Interviewer: The target is a GatB/YqeY domain-containing protein from Verrucomicrobium.

Target sequence: MSQISARITEDMKTAMRAKDTVALNVVRALKSAIKYAAIEKHGADGDLDDAEALVVVRREIKKRQDSISQYEGAGRTDLADNEKAEVAVLEKYLPAAMSEADLIKLVEDAIAETGAASKKDMGKVMKLVQERSEGRADNKAISTEVSKRLS

Starting minibinder: SRERAEELFERFQREVDDILEEPIDEAGDDEEAIEKLLVLYEIYEDAKVIIRRLIKNGNGDEEKVRMKMRDALREIREILD

Computed backbone of the complex, before any changes:
């Protein structure tokens, strides 16, 4: 069982005690999405590791962000605000975002350690930065900083 | 049909949510009640996963959807009884 799944169980209990139906419904939806993805990827008794569960969390956030865009485009800010509240619950399962300064240092250190000199080396630098960022930086932000430094 | 199976699924979800409303409200800080609710939610969420897959992959087989709905509702009611 992933650490995200164990945390879901505790967050469901907390939501029940607080009678927080929004949080409870969102955490339940996340649990179901993780179960669905586990079965799709690993079969009927499948389970997801933390990295796989995090992908599901990001996907669930994206679905709601798309709904927010639709509701705002239709002038339904009331419905968009409901979706934003759900996103806030899901965002608690994301690792804390890395600062730009920390990311830059991580990229510079990875380039130095790998001896990377050109964009041919981008893959090994990206792999090392991704590992050390521990999911706290998205791949586009990483590739942008690496690309700036590898001419 | 897929449309009919989706309609049944939405009714199932409303029915279970209605059944669980009072137990959720009454649980408070009673840890035994909270643990029972976790079991009920496991049954409910697992049933939803199965039904979603039946609708997506099984051409909306209404009979299998009804059977899973009935089995889940029975199990939920037995635990609450």
């Amino acid at each position: 069982m992933s650490q995200i799944s164990a945390r879901i169980t505790e967050d469901m209990k907390t939501a029940m005690r607080a009678k927080d139906t929004v949080a409870l419904n969102v955490v339940r939806a996340l649990k179901s999405a993780i179960k669905y993805a586990a079965i799709e990827k690993h079969g009927a008794d499948g389970d997801l590791d933390d990295a796989e569960a995090l992908v599901v969390v990001r996907r669930e956030i994206k679905k709601r962000q798309d709904s927010i865009s639709q509701y705002e485009g239709a002038g339904r800010t009331d419905l968009a605000d409901n979706e934003k509240a759900e996103v806030a619950v899901l965002e608690k399962y994301l690792p804390a975002a890395m600062s730009e300064a920390d990311l830059i240092k991580l990229v510079e250190d990875a380039i130095a350690e790998t001896g990377a000199a050109s964009k041919k080396d981008m893959g090994k630098v990206m792999k090392l930065v991704q590992e050390r960022s521990e999911g706290r930086a998205d791949n586009k932000a990483i590739s942008t900083e690496v690309s700036k430094r590898l001419s | 049909s897929r449309e009919r199976a989706e309609e049944l699924f939405e009714r199932f979800q409303r029915e279970v949510d209605d059944i669980l409303e009072e137990p959720i409200d009454e649980a408070g800080d009673d840890e035994e009640a909270i643990e029972k609710l976790l079991v009920l939610y496991e049954i409910y969420e697992d049933a939803k996963v199965i039904i979603r897959r039946l609708i997506k992959n099984g051409n909306g087989d209404e009979e299998k959807v009804r059977m899973k709905m009935r089995d889940a509702l029975r199990e939920i009611r037995e635990i609450l009884d």

Designer: Every structure and binding change here is a computational prediction, not an experimental observation.

Interviewer: Is E45Y with D46Y a favourable change to the binder?

Designer: No, predicted binding is far worse. On the binder's second helix, Glu45 forms a salt bridge with target Arg28 and a hydrogen bond with target Ser32, while Asp46 pairs with target Lys35. The tyrosines lose these links, although Tyr45 still rests against the arginine. The binder shifts, pulling its Val49 off the target. This basic patch probably needs negative charge, so the start remains the parent sequence.

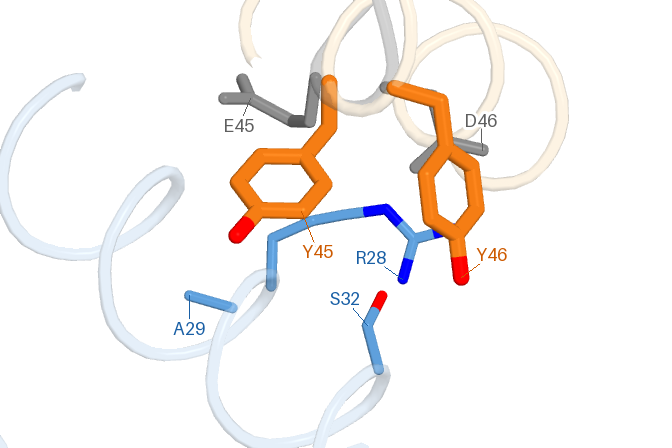
E45Y and D46Y near target Arg28, Ala29 and Ser32, with the old binder laid onto the new pose, old side chains gray, new ones orange and target residues blue. Only one of the repeated predictions is pictured each time, with dashes for its possible hydrogen bonds; the text goes by what most predictions agree on, which may be fewer bonds.

Interviewer: Suppose I claim the L38A, V39A mutant binds better than the parent sequence. Do you agree?

Designer: I agree, it is predicted to bind better, and both swaps carry forward. Binder Leu38 lies against target Met12, Lys13 and Met16, whereas alanine reaches only the lysine. Position 39 has no steady contact either way. Nearby, binder Ile34, Glu35 and Glu42 gain packing, though some contacts elsewhere go, including binder Asp25's backbone hydrogen bond to target Lys19. Less bulk may let the helix settle better, but neither swap can take sole credit.

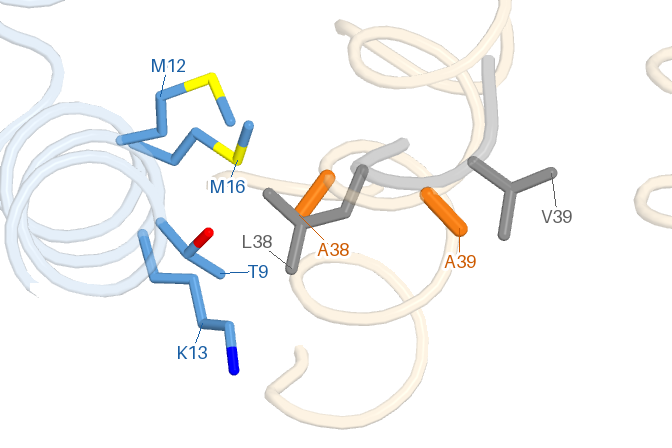
L38A and V39A with target Thr9, Met12, Lys13 and Met16.

Interviewer: Tell me if E42Q with V49Y compromises binding.

Designer: Yes, severely, in the prediction. Binder Glu42 hydrogen-bonds to target Thr9 and pairs with target Lys31, while binder Val49 nestles against the target's Ser32, Lys35 and Tyr36. The mutant sits differently, its glutamine only grazing the target and its tyrosine finding no lasting partner. Lost charge and added bulk could both contribute.

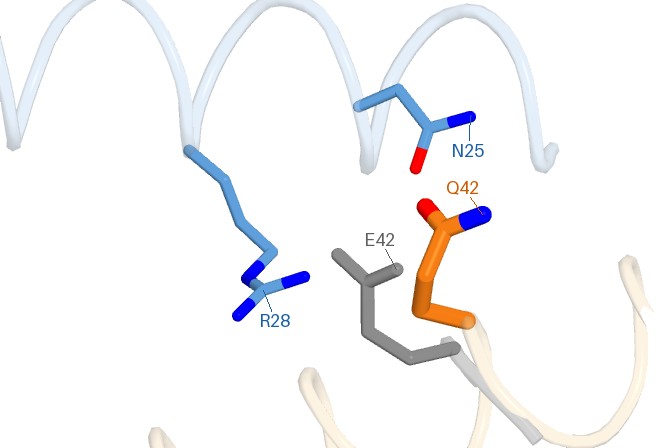
E42Q near target Asn25 and Arg28, with the old binder overlaid on the new pose.

Interviewer: Characterise the effect of I50F with R53N.

Designer: Unfavourable: modelled binding suffers greatly. Binder Arg53 lies along the target's Tyr36 and Ile39 and makes a salt bridge to its Glu40. Asparagine, short and neutral, merely brushes that isoleucine. At binder position 50, phenylalanine loses what little contact there was. I suspect arginine's reach and charge are missed.

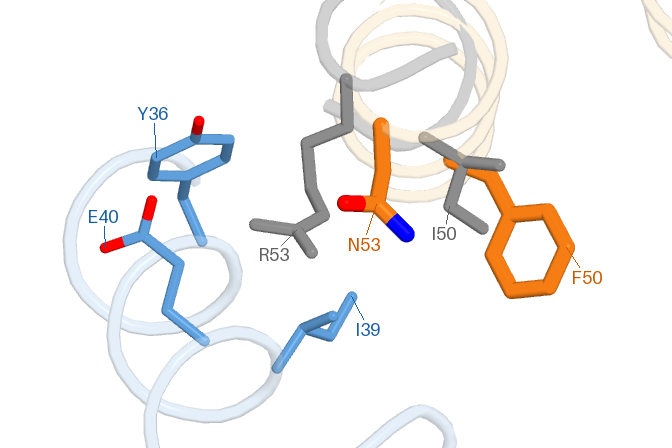
R53N and I50F with target Tyr36, Ile39 and Glu40.

Interviewer: Is E45Q with D46Y predicted to strengthen or weaken binding?

Designer: To weaken it sharply. In the parent sequence, Glu45 pairs with target Arg28, and Asp46 now pairs with target Lys31. These swaps remove both charges, which may be the trouble even though glutamine keeps roughly glutamate's shape. The mutant cannot be placed reliably, so its contacts are unknown.

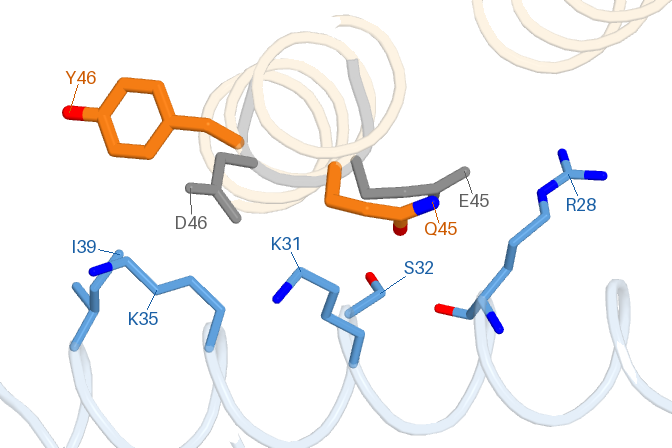
E45Q and D46Y with target Arg28, Lys31, Ser32, Lys35 and Ile39.

Interviewer: Could you say whether E42T with V49A is favourable?

Designer: It is computed to be highly unfavourable. The binder docks differently, with Thr42 hydrogen-bonding to target Arg28 in place of glutamate's links to target Thr9 and Lys31. Binder Ala49 retains none of valine's packing. Both smaller and larger residues have now fared badly at 49, but each comes with the loss of Glu42, so the causes stay entangled.

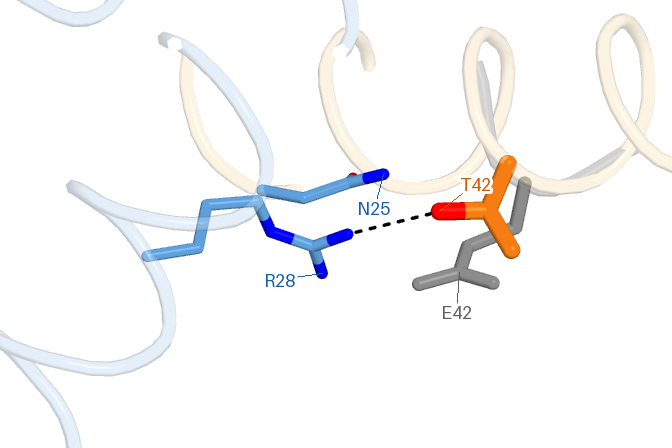
E42T near target Asn25 and Arg28, with the old binder overlaid on the new pose.

Interviewer: My claim is that E45L with R53Y beats the parent sequence. Agree or disagree?

Designer: Disagree; it is expected to bind worse. Binder Leu45 still leans on target Arg28 and Lys31, and binder Tyr53 covers target Tyr36, Ile39 and Glu40. But both positions lose their salt bridges, and the hydrogen bond to target Ser32 goes too. Packing alone appears not to replace those polar links.

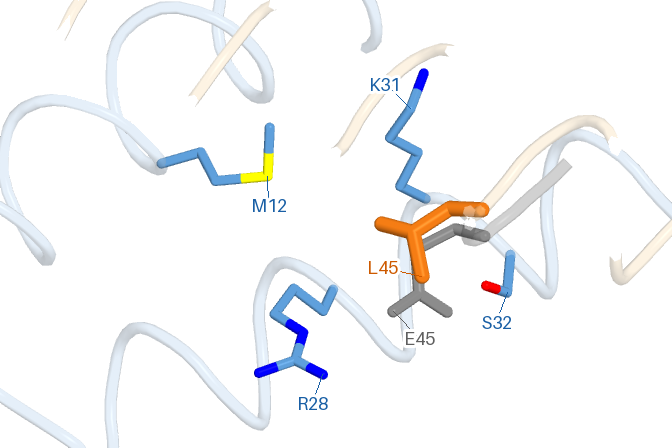
E45L with target Met12, Arg28, Lys31 and Ser32.

Interviewer: Does E45M with R53Y compromise binding?

Designer: Yes, predicted binding falls far below that of the parent sequence. Binder Met45 reaches target Met12 as well as Arg28 and Lys31, but the same polar links are missing, and binder Tyr53 packs against only target Tyr36 and Ile39. This mutant differs from the previous one solely at 45, so methionine seems to suit that setting less than leucine, despite its reach.

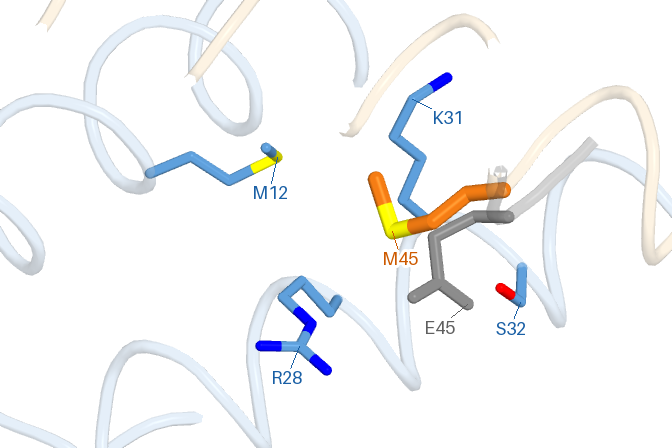
E45M with target Met12, Arg28, Lys31 and Ser32.

Interviewer: How would you characterise A38V with V49W?

Designer: As unfavourable: computed binding declines. Binder Val38 adds target Met16 to alanine's contact with target Lys13. Binder Trp49 keeps target Tyr36 but loses Ser32 and Lys35. Some contacts appear elsewhere, yet binder Ile34, Glu35 and Glu42 give up the packing they gained with the alanine swaps. Larger side chains may keep the helix from seating as well.

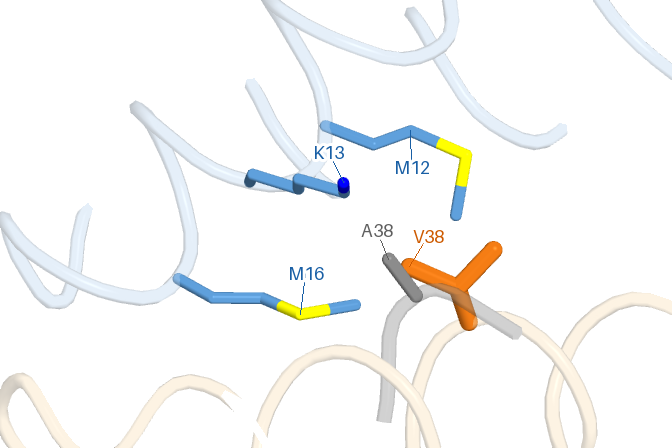
A38V with target Met12, Lys13 and Met16.

Interviewer: Should we expect D29N with Y44K to strengthen or weaken binding?

Designer: The prediction is much weaker binding. Binder position 29, in a loop, only skims the target before and after. Binder Tyr44 just brushes target Arg28, but lysine puts a positive charge beside it. Binder Glu45 also loses its packing, and Glu42 its salt bridge. Repulsion plausibly unsettles this charged cluster.

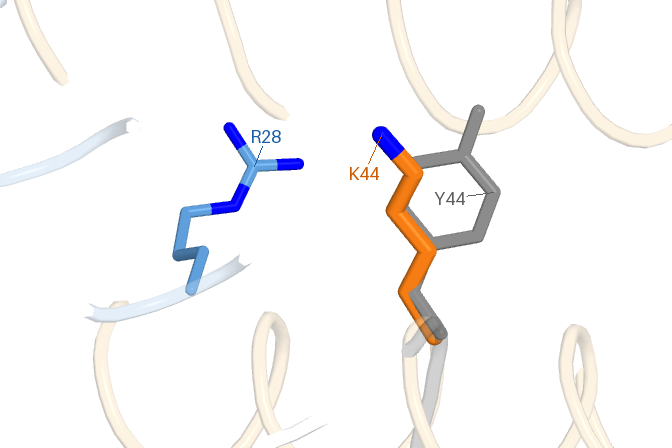
Y44K beside target Arg28.

Interviewer: Is E42P with R53M a favourable change?

Designer: No, modelled binding is far poorer. The binder adopts another orientation, with Pro42 against target Arg28 and glutamate's links to target Thr9 and Lys31 gone. Binder Met53 holds none of arginine's contacts. Besides the lost salt bridges, proline lacks the backbone hydrogen that a helix uses for bonding and may distort this one.

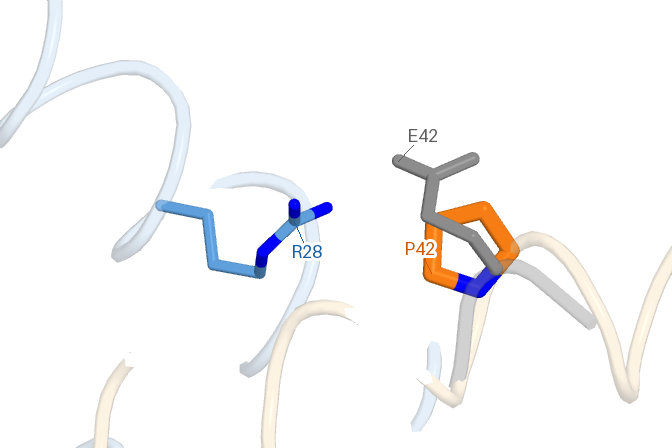
E42P beside target Arg28, with the old binder overlaid on the new pose.

Interviewer: Take the claim that Y41K with R53I improves on the parent sequence. Do you agree?

Designer: I disagree; it is predicted to bind far worse. Binder Tyr41 spreads its ring across target Met16, Leu24 and Arg28. Lysine would bring positive charge to that greasy, basic surface, and isoleucine at 53 cannot form a salt bridge with target Glu40. That reasoning is inference, since no dependable arrangement emerges for the mutant.

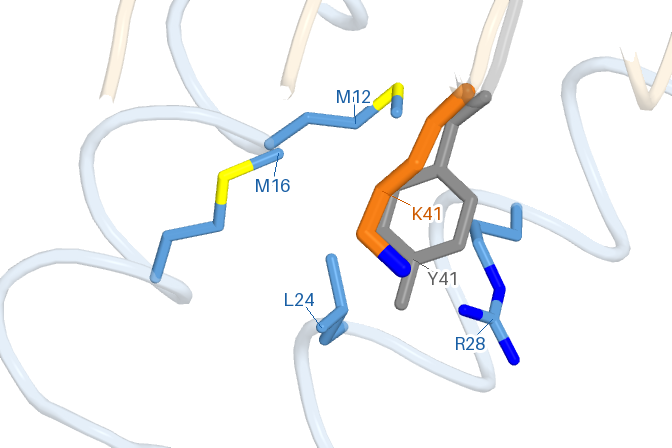
Y41K with target Met12, Met16, Leu24 and Arg28.

Interviewer: Tell me whether A38Y with V49D compromises binding.

Designer: Yes, expected binding drops steeply. Binder Ala38 sits against target Lys13, where tyrosine may be too large. Aspartate at 49 would put a charge where valine offers a nonpolar surface to target Tyr36 and its neighbours. The mutant's placement is too uncertain to confirm either idea.

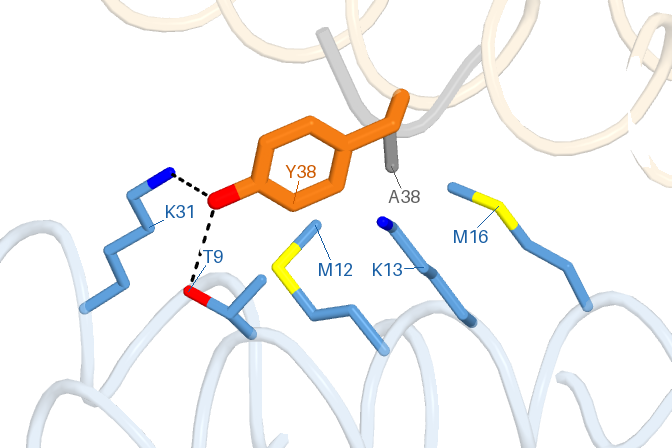
A38Y with target Thr9, Met12, Lys13, Met16 and Lys31.

Interviewer: What is the effect of G28K with E45Y?

Designer: Unfavourable: predicted binding suffers badly. Binder Gly28, in the loop, lightly touches target Met16 and Lys19, so lysine could stiffen the turn or meet a like charge. Tyrosine again removes binder Glu45's charge opposite target Arg28. There is no trustworthy model of this complex to show new contacts.

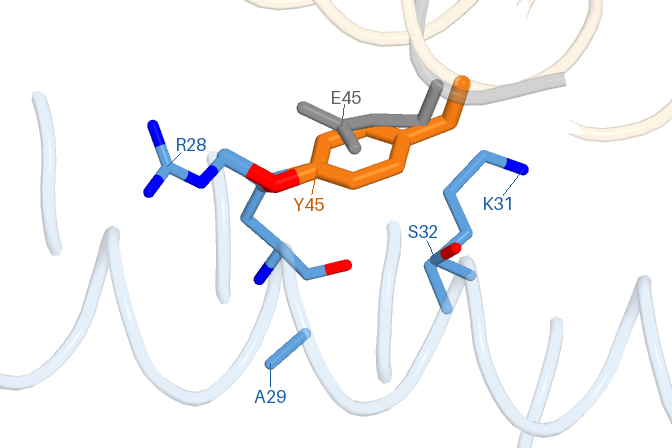
E45Y with target Arg28, Ala29, Lys31 and Ser32.

Interviewer: Does the prediction have E45M with K56D strengthening or weakening binding?

Designer: Weakening it, by a wide margin. Binder Lys56 hardly meets target Tyr36, whereas binder Glu45 engages target Arg28, Lys31 and Ser32. The mutant has no well-defined position on the target. I suspect the lost glutamate, as every mutant lacking it fares worse, though always alongside another swap.

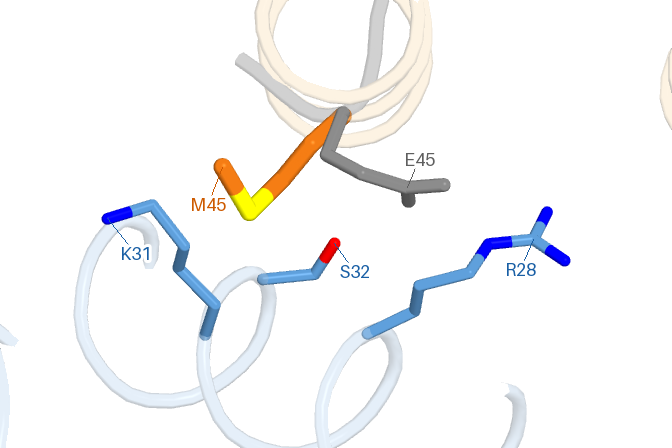
E45M with target Arg28, Lys31 and Ser32.

Interviewer: Would you call I34D with K56V favourable?

Designer: No, it is modelled as very unfavourable. Binder Ile34 fits against target Lys13, Met16 and Arg17, while binder Lys56 is peripheral. Aspartate might seem a match for those basic residues, but their long carbon stems and the methionine probably prefer a hydrophobic partner. No reliable pose is available to check that.

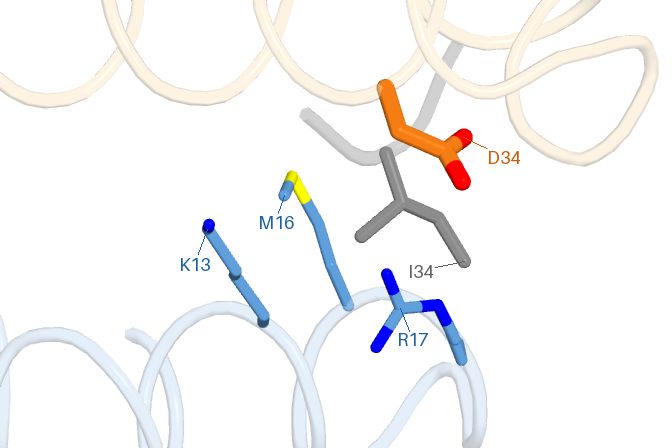
I34D with target Lys13, Met16 and Arg17.

Interviewer: I claim that I24F with L40S binds better than the parent sequence. Agree or disagree?

Designer: Agree, predicted binding improves, and both swaps are kept. Ile24, on the binder's first helix, has no steady target contact. Phenylalanine there lies against target Met16, Lys19, Thr21 and Leu24, and both it and binder Asp25 make backbone hydrogen bonds to that lysine. Binder Tyr41 trades target Leu24 for Met12, and binder Glu42 loses its salt bridge. The new aromatic packing is the likely benefit, but Ser40, which like the leucine makes no steady contact, could help indirectly.

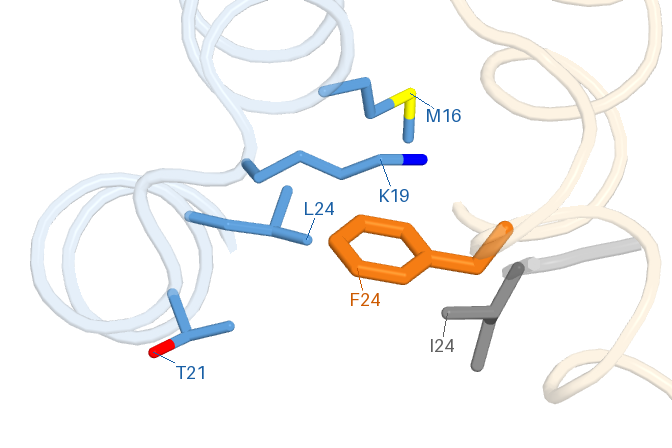
I24F with target Met16, Lys19, Thr21 and Leu24.

Interviewer: Which design comes out best overall?

Designer: The one carrying I24F, L38A, V39A and L40S. It is predicted to bind far better than the start, with a confidently modelled interface.

Final sequence: SRERAEELFERFQREVDDILEEPFDEAGDDEEAIEKLAASYEIYEDAKVIIRRLIKNGNGDEEKVRMKMRDALREIREILD

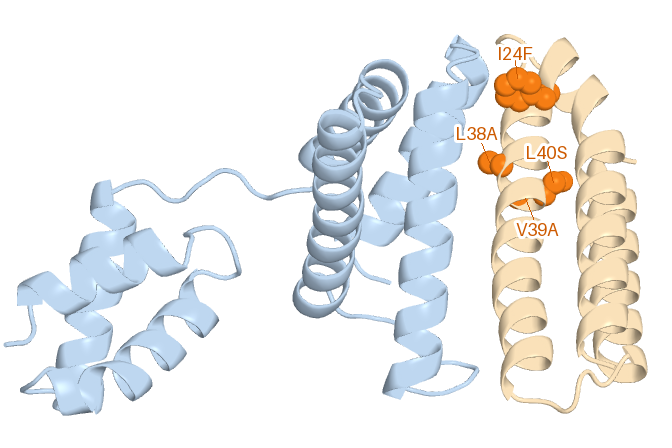
The whole final complex, with the target pale blue, the binder pale orange and side chains that differ from the start as orange spheres.

Interviewer: What does this target want from a binder?

Designer: The predictions favour hydrophobic packing around target Met16, supplied by binder Phe24, Ile34, Leu37 and Tyr41, with a small alanine at 38. Further along, they favour a compact valine at 49 and a long, positive Arg53 that reaches across target Tyr36 and Ile39 to Glu40.

They also favour acids facing the target's basic residues. Binder Glu45 and Asp46 pair with target Arg28 and Lys31, and binder Glu42 hydrogen-bonds to target Thr9. Binder Glu31 and Glu35 pair with target Arg17 and Lys13, though no mutant tests them.

Because the swaps come in pairs, advice on any single position is an inference. Still, the predictions argue against removing the central acids, adding positive charge near target Arg28, putting charges at binder positions 34, 41 or 49, crowding 38 or 49, replacing Arg53, or placing proline in the binding helix.